# Mutating an antibody against a Hymenobacter J domain-containing protein

The surface this antibody covered, on a J domain-containing protein from Hymenobacter, was made of two helical stretches and the loop following the second. It mixed charged side chains, hydrophobic patches and exposed backbone.

Target: MKEPPLQSYRARYAAFLLRWAQFSPALPKYYAALAQDRLRQKGHYGITDQQLYSLKNDGNMPDNPAIVDVLEELAKQYHPDKIRSEKDARKFLRTWEPRPGRKVQAALQAAA

Starting heavy and light variable domains: VH: QVQLVQSGAEVKKPGASVKVSCKASGYSLAISRIHWVRQAPGQGLEWIGKILTDLDLDHFNQKFEDRATLTVDRSTSTVYMELSSLRSEDTAVYYCAKSNSGYLNYWGQGTTVTVSS VL: DIQMTQSPSSLSASVGDRVTITCRTSGNIGGYLAWYQQKPGKAPKLLIYNADILEDAVPSRFSGSGSGTDYTLTISSLQPEDFATYYCQHYYRGSYTFGGGTKVEIK

A model of the two together, with the target as the first chain:
């Protein structure tokens, strides 16, 4: 197989997506500030609020796995009753669609 | 470039099963969804179901839920659609198609399945 | 399930004509609608997704519009290669329903 980075990315993304579907509904309000504090305590710097919003809202996998771990910890701490079981997460993922691409954004702006 | 290549035409008798393959090749940055769509002679398009290949998560049109099965062989990047208890009205061209966000932007060439007594 | 009504079922037109095809839904689909072109013996080809976004390499004479329950595909100046059958499809909340199709024939 001559595409190991693609296969490795797909496997990592699939694992991430299943975790995300479980914990994301259980994240507290203002989770970004809480996550930043905990990430700094663990020695992780340079994470932007936009990366955290993109993960929670759009299911975008971050480069730094500590971000996923911290968000999962926050979900367990604040709203453990809202964490989906693996079964419920898989049920949610069966019908979930990621947001469509923004291929022609420039053309729409030119019309304005 | 994504390519979807399907297995060849099938002739079946009523009550049999058919298994159509769809081999995907090319580059993808995200988890693929493979859909199956059929078209009876002179008729429109009918969605059968989809599978989220890296998690083996399937979802079906209720009409086919009891008869259709989707499976994945990741080692060959191949998705299989099996339709059981075939009837003459199952005669159609069966397409696989790939999507990332619900719309079907890459299509296989189609597989003709003929069911006749 | 959300029903799709595509109209007309067929039409005859001349090269250079403006052609409009409509798709109505039984419930709001939030713009999660695609348009496909299919020529005889060929797989469908995606033209437009998310109601109004043109797929790469599709000629600009094709455009989509609409929201809520009413959607249109417009071909501004029909070309000889545009004689085909056109399908709408929604992909709203885990449902993937096609319209009945519109056959566009040369007059």
């Amino acid at each position: 197989m001559k595409e190991p980075p693609l296969q490795s990315y797909r496997a990592r993304y699939a694992a991430f997506l299943l975790r995300w579907a479980q914990f994301s509904p259980a994240l507290p309000k203002y989770y970004a500030a809480l996550a930043q504090d905990r990430l700094r305590q663990k020695g992780h710097y340079g994470i932007t609020d936009q990366q955290l919003y993109s993960l929670k809202n759009d299911g975008n996998m971050p480069d730094n796995p500590a971000i996923v771990d911290v968000l999962e910890e926050l979900a367990k701490q604040y709203h453990p009753d809202k964490i989906r079981s693996e079964k419920d997460a898989r049920k949610f993922l069966r019908t979930w669609e990621p947001r469509p691409g923004r291929k022609v954004q420039a053309a729409l702006q030119a019309a304005a | 470039q994504v390519q979807l290549v399907q297995s060849g035409a099938e002739v079946k008798k009523p009550g049999a099963s058919v298994k159509v393959s769809c081999k995907a090749s090319g580059y993808s940055l995200a988890i693929s969804r493979i859909h199956w769509v059929r078209q009876a002679p002179g008729q429109g398009l009918e969605w059968i179901g989809k599978i989220l290949t890296d998690l083996d998560l399937d979802h079906f049109n209720q009409k086919f839920e009891d008869r259709a099965t989707l499976t994945v062989d990741r080692s060959t990047s191949t998705v299989y659609m099996e339709l059981s208890s075939l009837r003459s009205e199952d005669t159609a061209v069966y397409y696989c198609a790939k999507s990332n966000s619900g719309y079907l932007n890459y299509w296989g060439q189609g597989t003709t399945v003929t069911v006749s007594s | 399930d959300i029903q799709m009504t595509q109209s007309p079922s067929s039409l005859s037109a001349s090269v250079g004509d403006r052609v409009t095809i409509t798709c109505r839904t039984s419930g709001n689909i939030g713009g999660y609608l695609a348009w496909y072109q299919q020529k005889p013996g060929k797989a469908p080809k995606l033209l437009i997704y998310n109601a109004d976004i043109l797929e790469d390499a599709v000629p600009s004479r094709f455009s989509g519009s609409g929201s809520g329950t009413d959607y249109t595909l417009t071909i501004s100046s029909l070309q000889p290669e545009d004689f085909a059958t056109y399908y709408c499809q929604h992909y709203y909340r885990g449902s993937y329903t096609f319209g009945g199709g519109t056959k566009v024939e040369i007059k």

Residues are numbered sequentially along each chain, without an antibody numbering scheme. All structures and binding changes here were computational predictions rather than observations. Each variant was built on, and compared with, the best design so far, called the template.

## Variant 1

Heavy isoleucine 31 to valine, with light tyrosine 96 to valine, gave a much poorer predicted binder. Heavy Ile31, in CDR-H1, had rested on target Tyr13, while light Tyr96, in CDR-L3, had packed against and hydrogen-bonded to target Glu97. No reliable pose emerged, but valine cannot supply that bond.

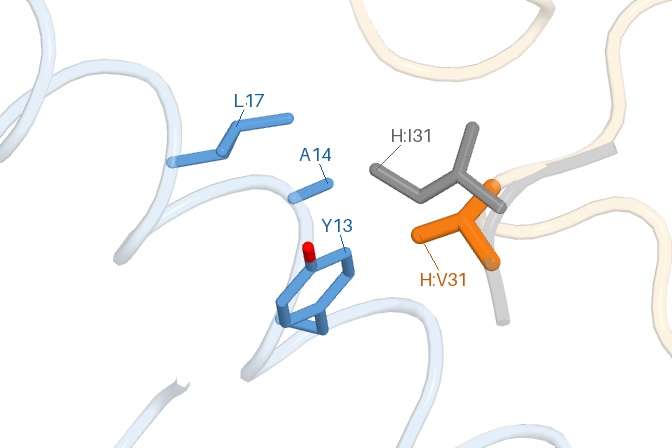
Heavy isoleucine 31 to valine on the template's pose near target Tyr13, with the old side chain gray, the new one orange and target residues blue. Each close-up shows one of several predicted models, with close polar atoms joined by dashes; some don't hold up in repeat predictions, and the text doesn't count them.

## Variant 2

Heavy serine 28 to threonine and heavy tyrosine 103 to serine were together expected to hurt. Ser28 had no stable contact, and Tyr103, in CDR-H3, only grazed target Pro100. The variant's placement was uncertain, and such sparse contacts explained little.

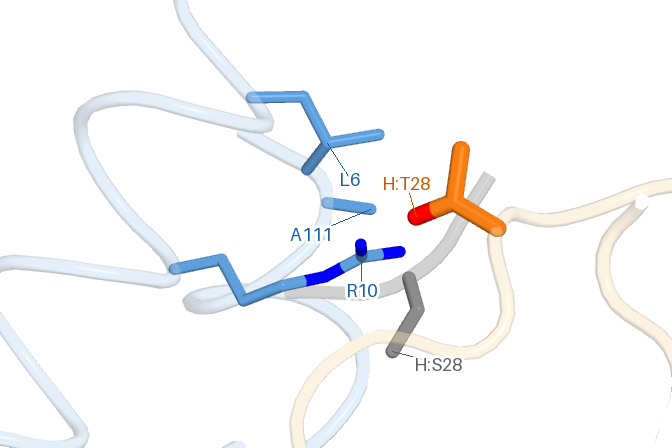
Heavy serine 28 to threonine, with target Leu6 and Arg10.

## Variant 3

With heavy serine 28 to asparagine and light tyrosine 96 to aspartate, the antibody was expected to be a much weaker binder. It had no dependable pose. Aspartate may have put a repelling charge beside target Glu97, where tyrosine had offered a hydrogen bond.

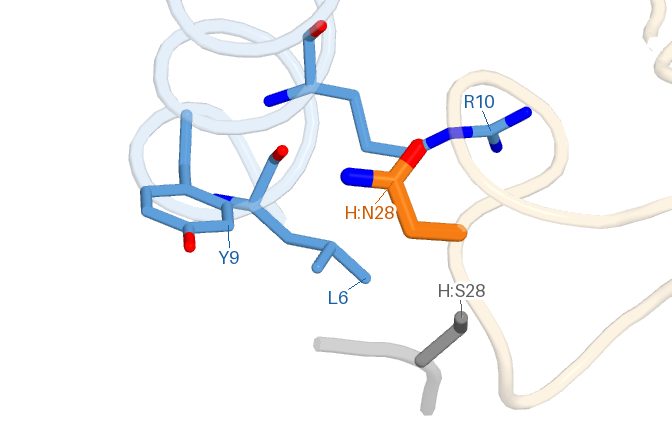
Heavy serine 28 to asparagine on the template's pose, near target Leu6, Tyr9 and Arg10.

## Variant 4

Heavy leucine 29 to glutamine, plus light tyrosine 96 to methionine, was expected to hurt badly. The complex could not be modelled with confidence. Leu29 had no lasting contact to lose, so suspicion fell on methionine, which has neither tyrosine's ring nor its hydroxyl.

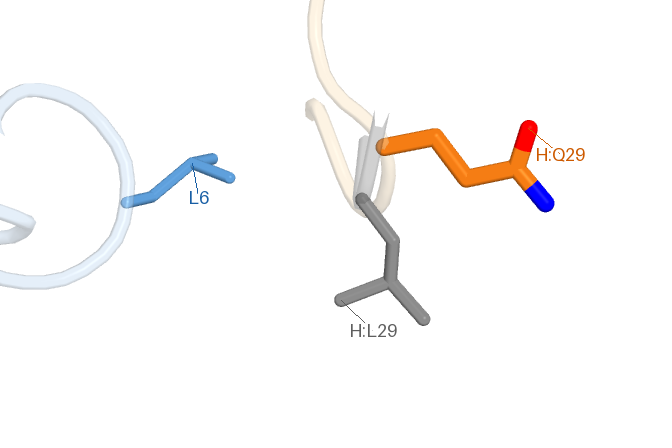
Heavy leucine 29 to glutamine on the template's pose, near target Leu6.

## Variant 5

Light glycine 94 to glutamate and light tyrosine 96 to methionine made a far poorer predicted binder. Gly94 had only brushed target Thr95. No pose was trustworthy, and every Tyr96 replacement had now fared similarly, suggesting that its grip on target Glu97 mattered, although it was never mutated alone.

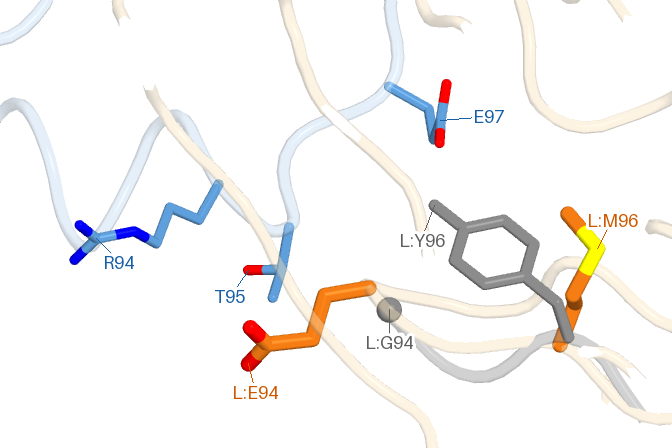
Light glycine 94 to glutamate and tyrosine 96 to methionine on the template's pose, near target Thr95 and Glu97.

## Variant 6

Heavy leucine 55 to tyrosine and heavy histidine 59 to tyrosine, both in CDR-H2, were expected to hurt considerably. Leu55 had packed on target Ala14 and made a backbone hydrogen bond to target Arg90, while His59 lay against target Thr95. Larger rings may have crowded these helices, though no credible pose was available to show it.

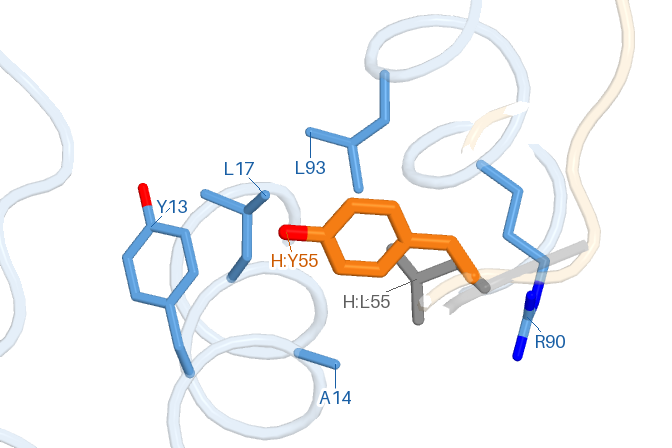
Heavy leucine 55 to tyrosine on the template's pose, near target Ala14 and Arg90.

## Variant 7

Combining heavy arginine 33 to tyrosine with light tyrosine 49 to glutamate gave a much poorer predicted binder. Arg33 had formed a salt bridge with target Glu97 and hydrogen-bonded to the target's Trp96 backbone, whereas the framework residue Tyr49 scarcely reached target Lys103. The new pose was unresolved, but losing the positive charge was a plausible cause.

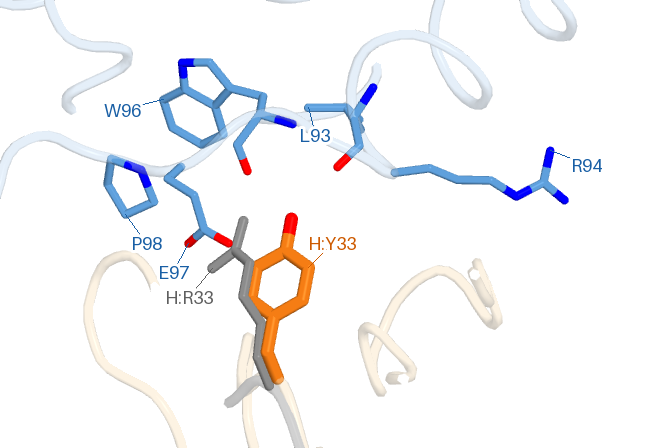
Heavy arginine 33 to tyrosine on the template's pose, near target Trp96 and Glu97.

## Variant 8

The variant with heavy leucine 57 to valine and heavy serine 101 to aspartate was expected to be a far weaker binder. Leu57 had nestled against target Arg90, Leu93 and Arg94. Ser101 had hydrogen-bonded to the target's Pro98 backbone and packed on its Pro100. No firm pose resulted; valine has less reach, and aspartate is poorly suited to donating a hydrogen bond.

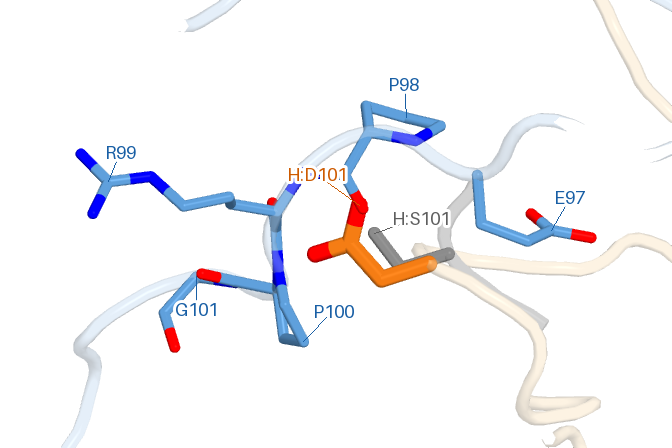
Heavy serine 101 to aspartate on the template's pose, near target Pro98 and Pro100.

## Variant 9

Light tyrosine 32 to asparagine and light asparagine 50 to histidine left predicted binding about unchanged. Asn32 gained a hydrogen bond to target Arg99, and heavy Arg33 gained packing on target Pro98. However, His50 merely skimmed target Arg99, where Asn50 had packed on target Pro100. Gains and losses perhaps cancelled, and the template stayed.

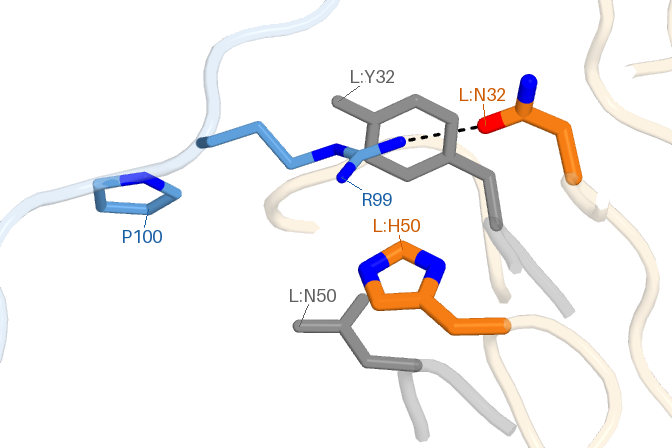
Light tyrosine 32 to asparagine and asparagine 50 to histidine, with target Arg99 and Pro100.

## Variant 10

Heavy tyrosine 27 to proline, alongside heavy leucine 57 to phenylalanine, was expected to hurt greatly. Tyr27 had packed on target Leu6. With no convincing pose, two explanations remained open: proline may have distorted CDR-H1, or phenylalanine may have fitted poorly against the target helix carrying Leu93.

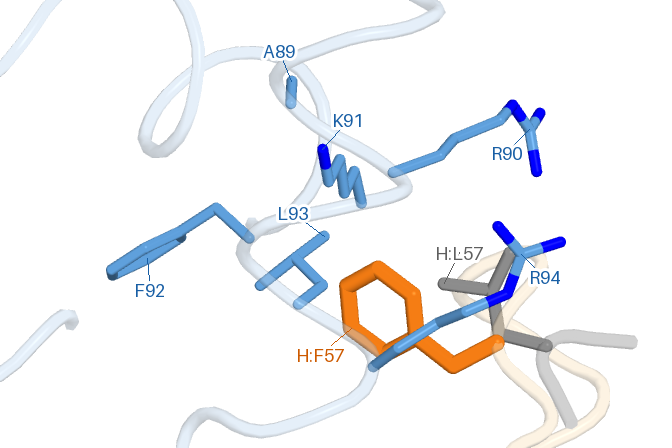
Heavy leucine 57 to phenylalanine on the template's pose, near target Arg90, Leu93 and Arg94.

## Variant 11

Heavy aspartate 54 to tyrosine and heavy leucine 57 to tyrosine produced a far poorer predicted binder. Asp54 had formed a salt bridge with target Arg10, which neutral tyrosine cannot do, and position 57 again lost its branched side chain. The binding geometry was left uncertain.

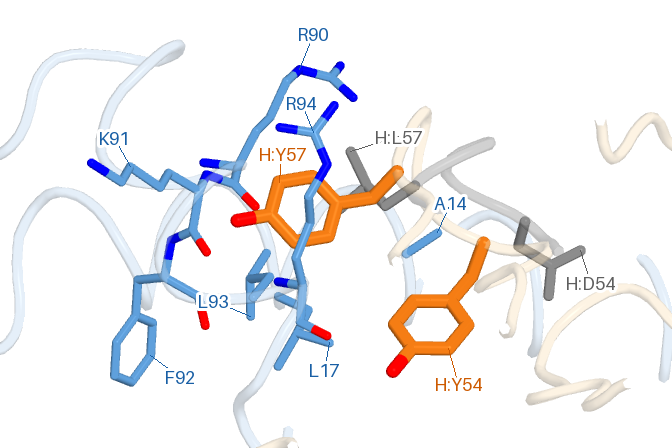
Heavy aspartate 54 and leucine 57, each mutated to tyrosine, on the template's pose near target Ala14 and Leu93.

## Variant 12

With heavy leucine 29 to tyrosine and heavy serine 32 to asparagine, the antibody was expected to be a stronger binder. Neither original CDR-H1 residue had held a stable contact. Tyr29 now packed on target Leu6 and Tyr9, while Asn32 just reached target Arg10. The ring's added surface was the likelier contributor, and this pair became the template.

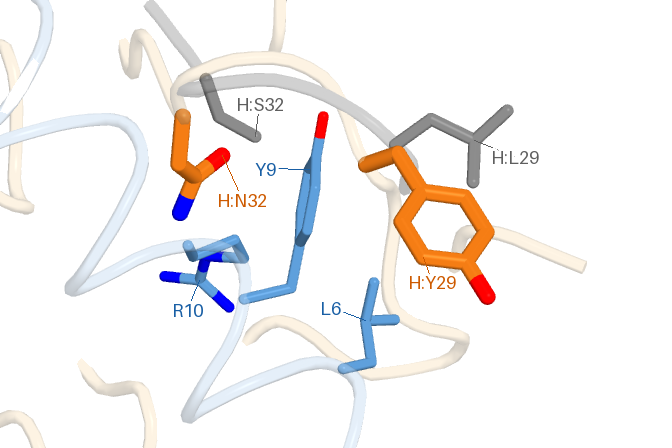
Heavy leucine 29 to tyrosine and serine 32 to asparagine, with target Leu6, Tyr9 and Arg10.

## Variant 13

Heavy tyrosine 103 to arginine, with light isoleucine 53 to valine, was expected to hurt. Tyr103 packed on target Pro100 in this template, but arginine found no lasting partner; light position 53 had none either way. The pose shifted, and heavy Ser101 lost its bond to target Pro98. Aromatic rings stack well on proline, which may explain why both Tyr103 replacements accompanied setbacks.

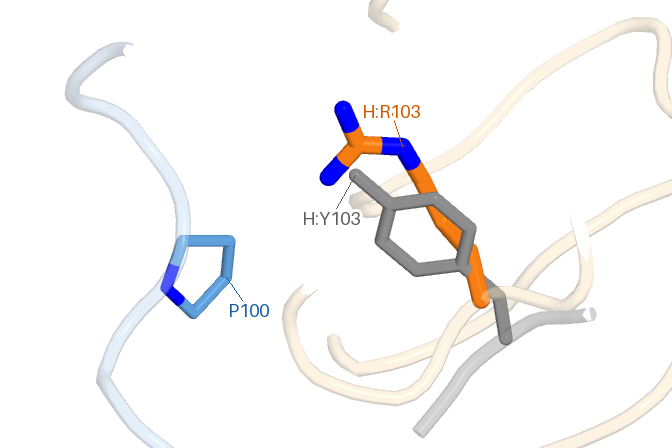
Heavy tyrosine 103 to arginine, with target Pro100.

## Variant 14

The pairing of heavy lysine 50 to tyrosine and heavy glycine 102 to histidine was expected to be a much weaker binder. Lys50 had made a salt bridge with target Glu97 and a hydrogen bond to the target's Arg94 backbone. Gly102's backbone had also bonded to that glutamate. No pose was secure, but removing its positive partner may have been costly.

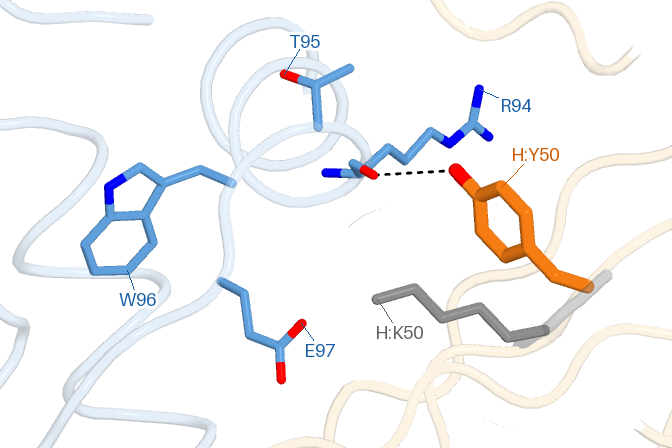
Heavy lysine 50 to tyrosine, with target Arg94 and Glu97.

## Variant 15

Heavy isoleucine 31 to valine and heavy leucine 52 to asparagine yielded a poorer predicted binder. Valine still packed on target Tyr13, but Asn52 lost leucine's faint contact with target Leu93, and heavy Tyr29 left target Leu6. A polar residue may have suited that hydrophobic spot less well.

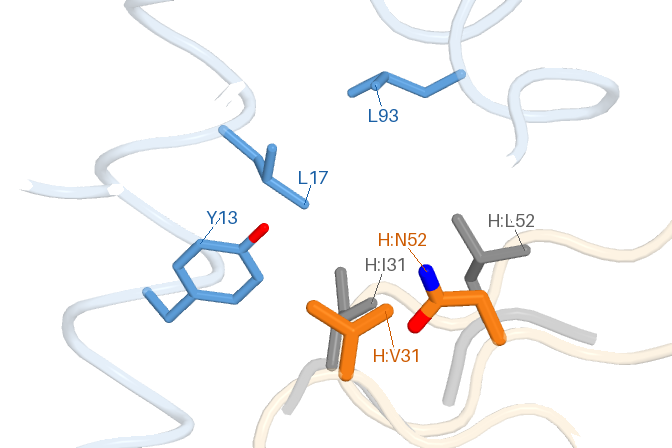
Heavy isoleucine 31 to valine and leucine 52 to asparagine, with target Tyr13 and Leu93.

## Variant 16

Heavy aspartate 58 to alanine and heavy glycine 102 to methionine were expected to help. Ala58 kept the backbone hydrogen bond to target Arg94, while Met102 traded glycine's bond to target Glu97 for packing on target Pro100. Light Tyr91 gained packing on target Glu97 and a bond to the target's Thr95 backbone.

The new contacts apparently outweighed the hydrogen bonds that heavy Lys50 and Leu55 lost to target Arg94 and Arg90, respectively. Both mutations joined the template.

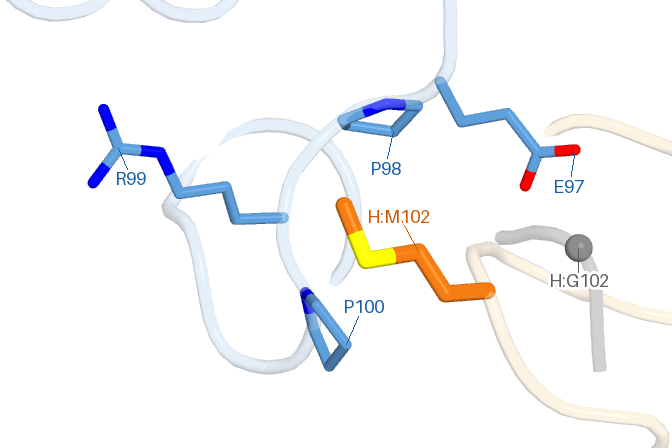
Heavy glycine 102 to methionine, with target Glu97 and Pro100.

## Variant 17

Heavy leucine 57 to tyrosine, plus heavy serine 101 to threonine, was expected to hurt severely. Leu57 had packed on target Arg90 and Arg94, and Ser101 on target Pro98 and Pro100. No reliable pose emerged. Both smaller and larger replacements for Leu57 had now fared badly, hinting at a shape preference, although each came with another mutation.

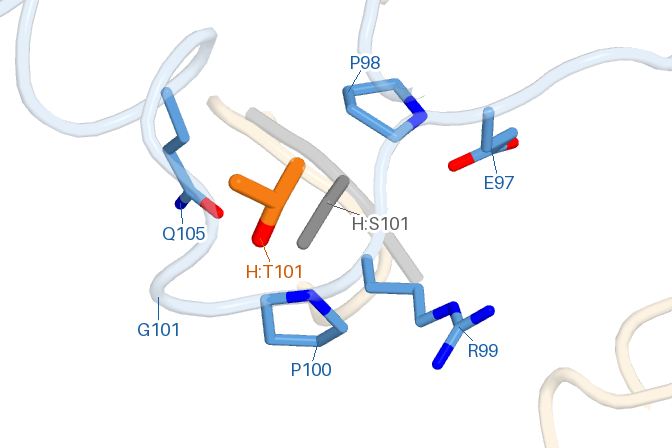
Heavy serine 101 to threonine on the template's pose, near target Pro98 and Pro100.

## Variant 18

Heavy alanine 30 to glycine and heavy isoleucine 31 to valine made a much better predicted binder. Gly30 kept the backbone hydrogen bond to target Arg10 and added one to target Tyr9. Val31 packed on target Trp96 and Pro98 as well as Tyr13.

Heavy Arg33 lost its salt bridge with target Glu97 but gained bonds to the target's Leu93 and Arg94 backbone. Heavy Lys50 bonded to the target's Thr95 backbone, and heavy Tyr29 lost target Leu6. Smaller side chains may have let CDR-H1 settle closer. Valine had also appeared in two poorer variants, so its effect probably depended on its partner. This pair was kept.

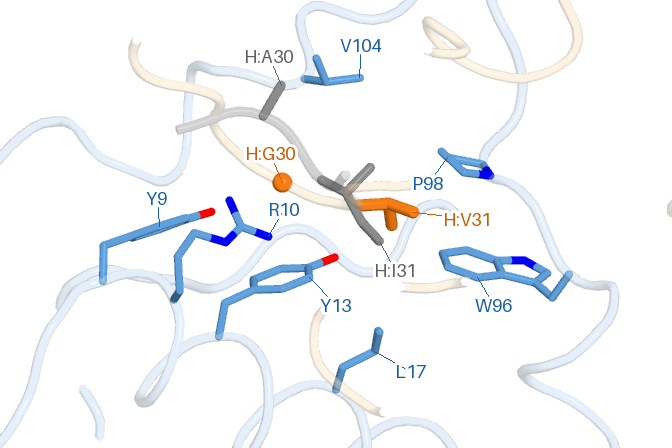
Heavy alanine 30 to glycine and isoleucine 31 to valine, with target Tyr9, Arg10, Tyr13, Trp96 and Pro98.

## What this target wants from a binder

Variant 18 was the best overall, a far better predicted binder than the start, with a confidently modelled interface. It carried heavy Tyr29, Gly30, Val31, Asn32, Ala58 and Met102.

Final design: VH: QVQLVQSGAEVKKPGASVKVSCKASGYSYGVNRIHWVRQAPGQGLEWIGKILTDLDLAHFNQKFEDRATLTVDRSTSTVYMELSSLRSEDTAVYYCAKSNSMYLNYWGQGTTVTVSS VL: DIQMTQSPSSLSASVGDRVTITCRTSGNIGGYLAWYQQKPGKAPKLLIYNADILEDAVPSRFSGSGSGTDYTLTISSLQPEDFATYYCQHYYRGSYTFGGGTKVEIK

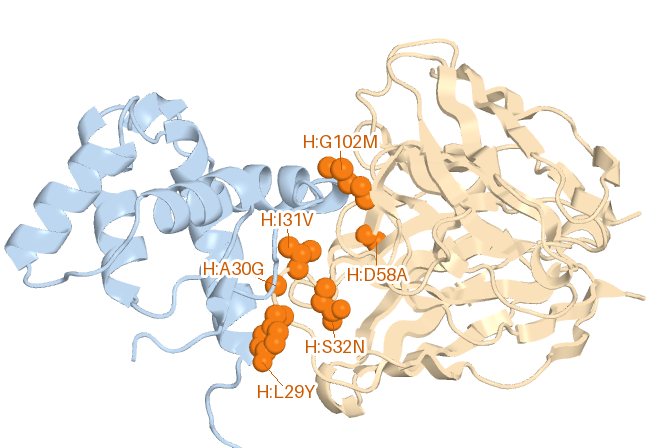
The final complex, with the target pale blue, the binder pale orange and the mutated side chains as orange spheres.

The predictions favored surrounding target Glu97 with a positive charge from heavy Lys50 and a hydroxyl and ring from light Tyr96, while heavy Arg33 bonded to the nearby backbone. Along the target's first helical stretch, they favored an aromatic heavy Tyr29 against Tyr9, compact heavy Gly30 and Val31, and acidic heavy Asp54 opposite Arg10. Heavy Leu57 suited the second stretch, and heavy Met102 and Tyr103 supplied packing for target Pro100.

They disfavored variants that removed those charges, replaced light Tyr96 or heavy Ser101 or Tyr103, or put new aromatic rings into CDR-H2. Because the mutations came in pairs, each single-position preference remained an inference.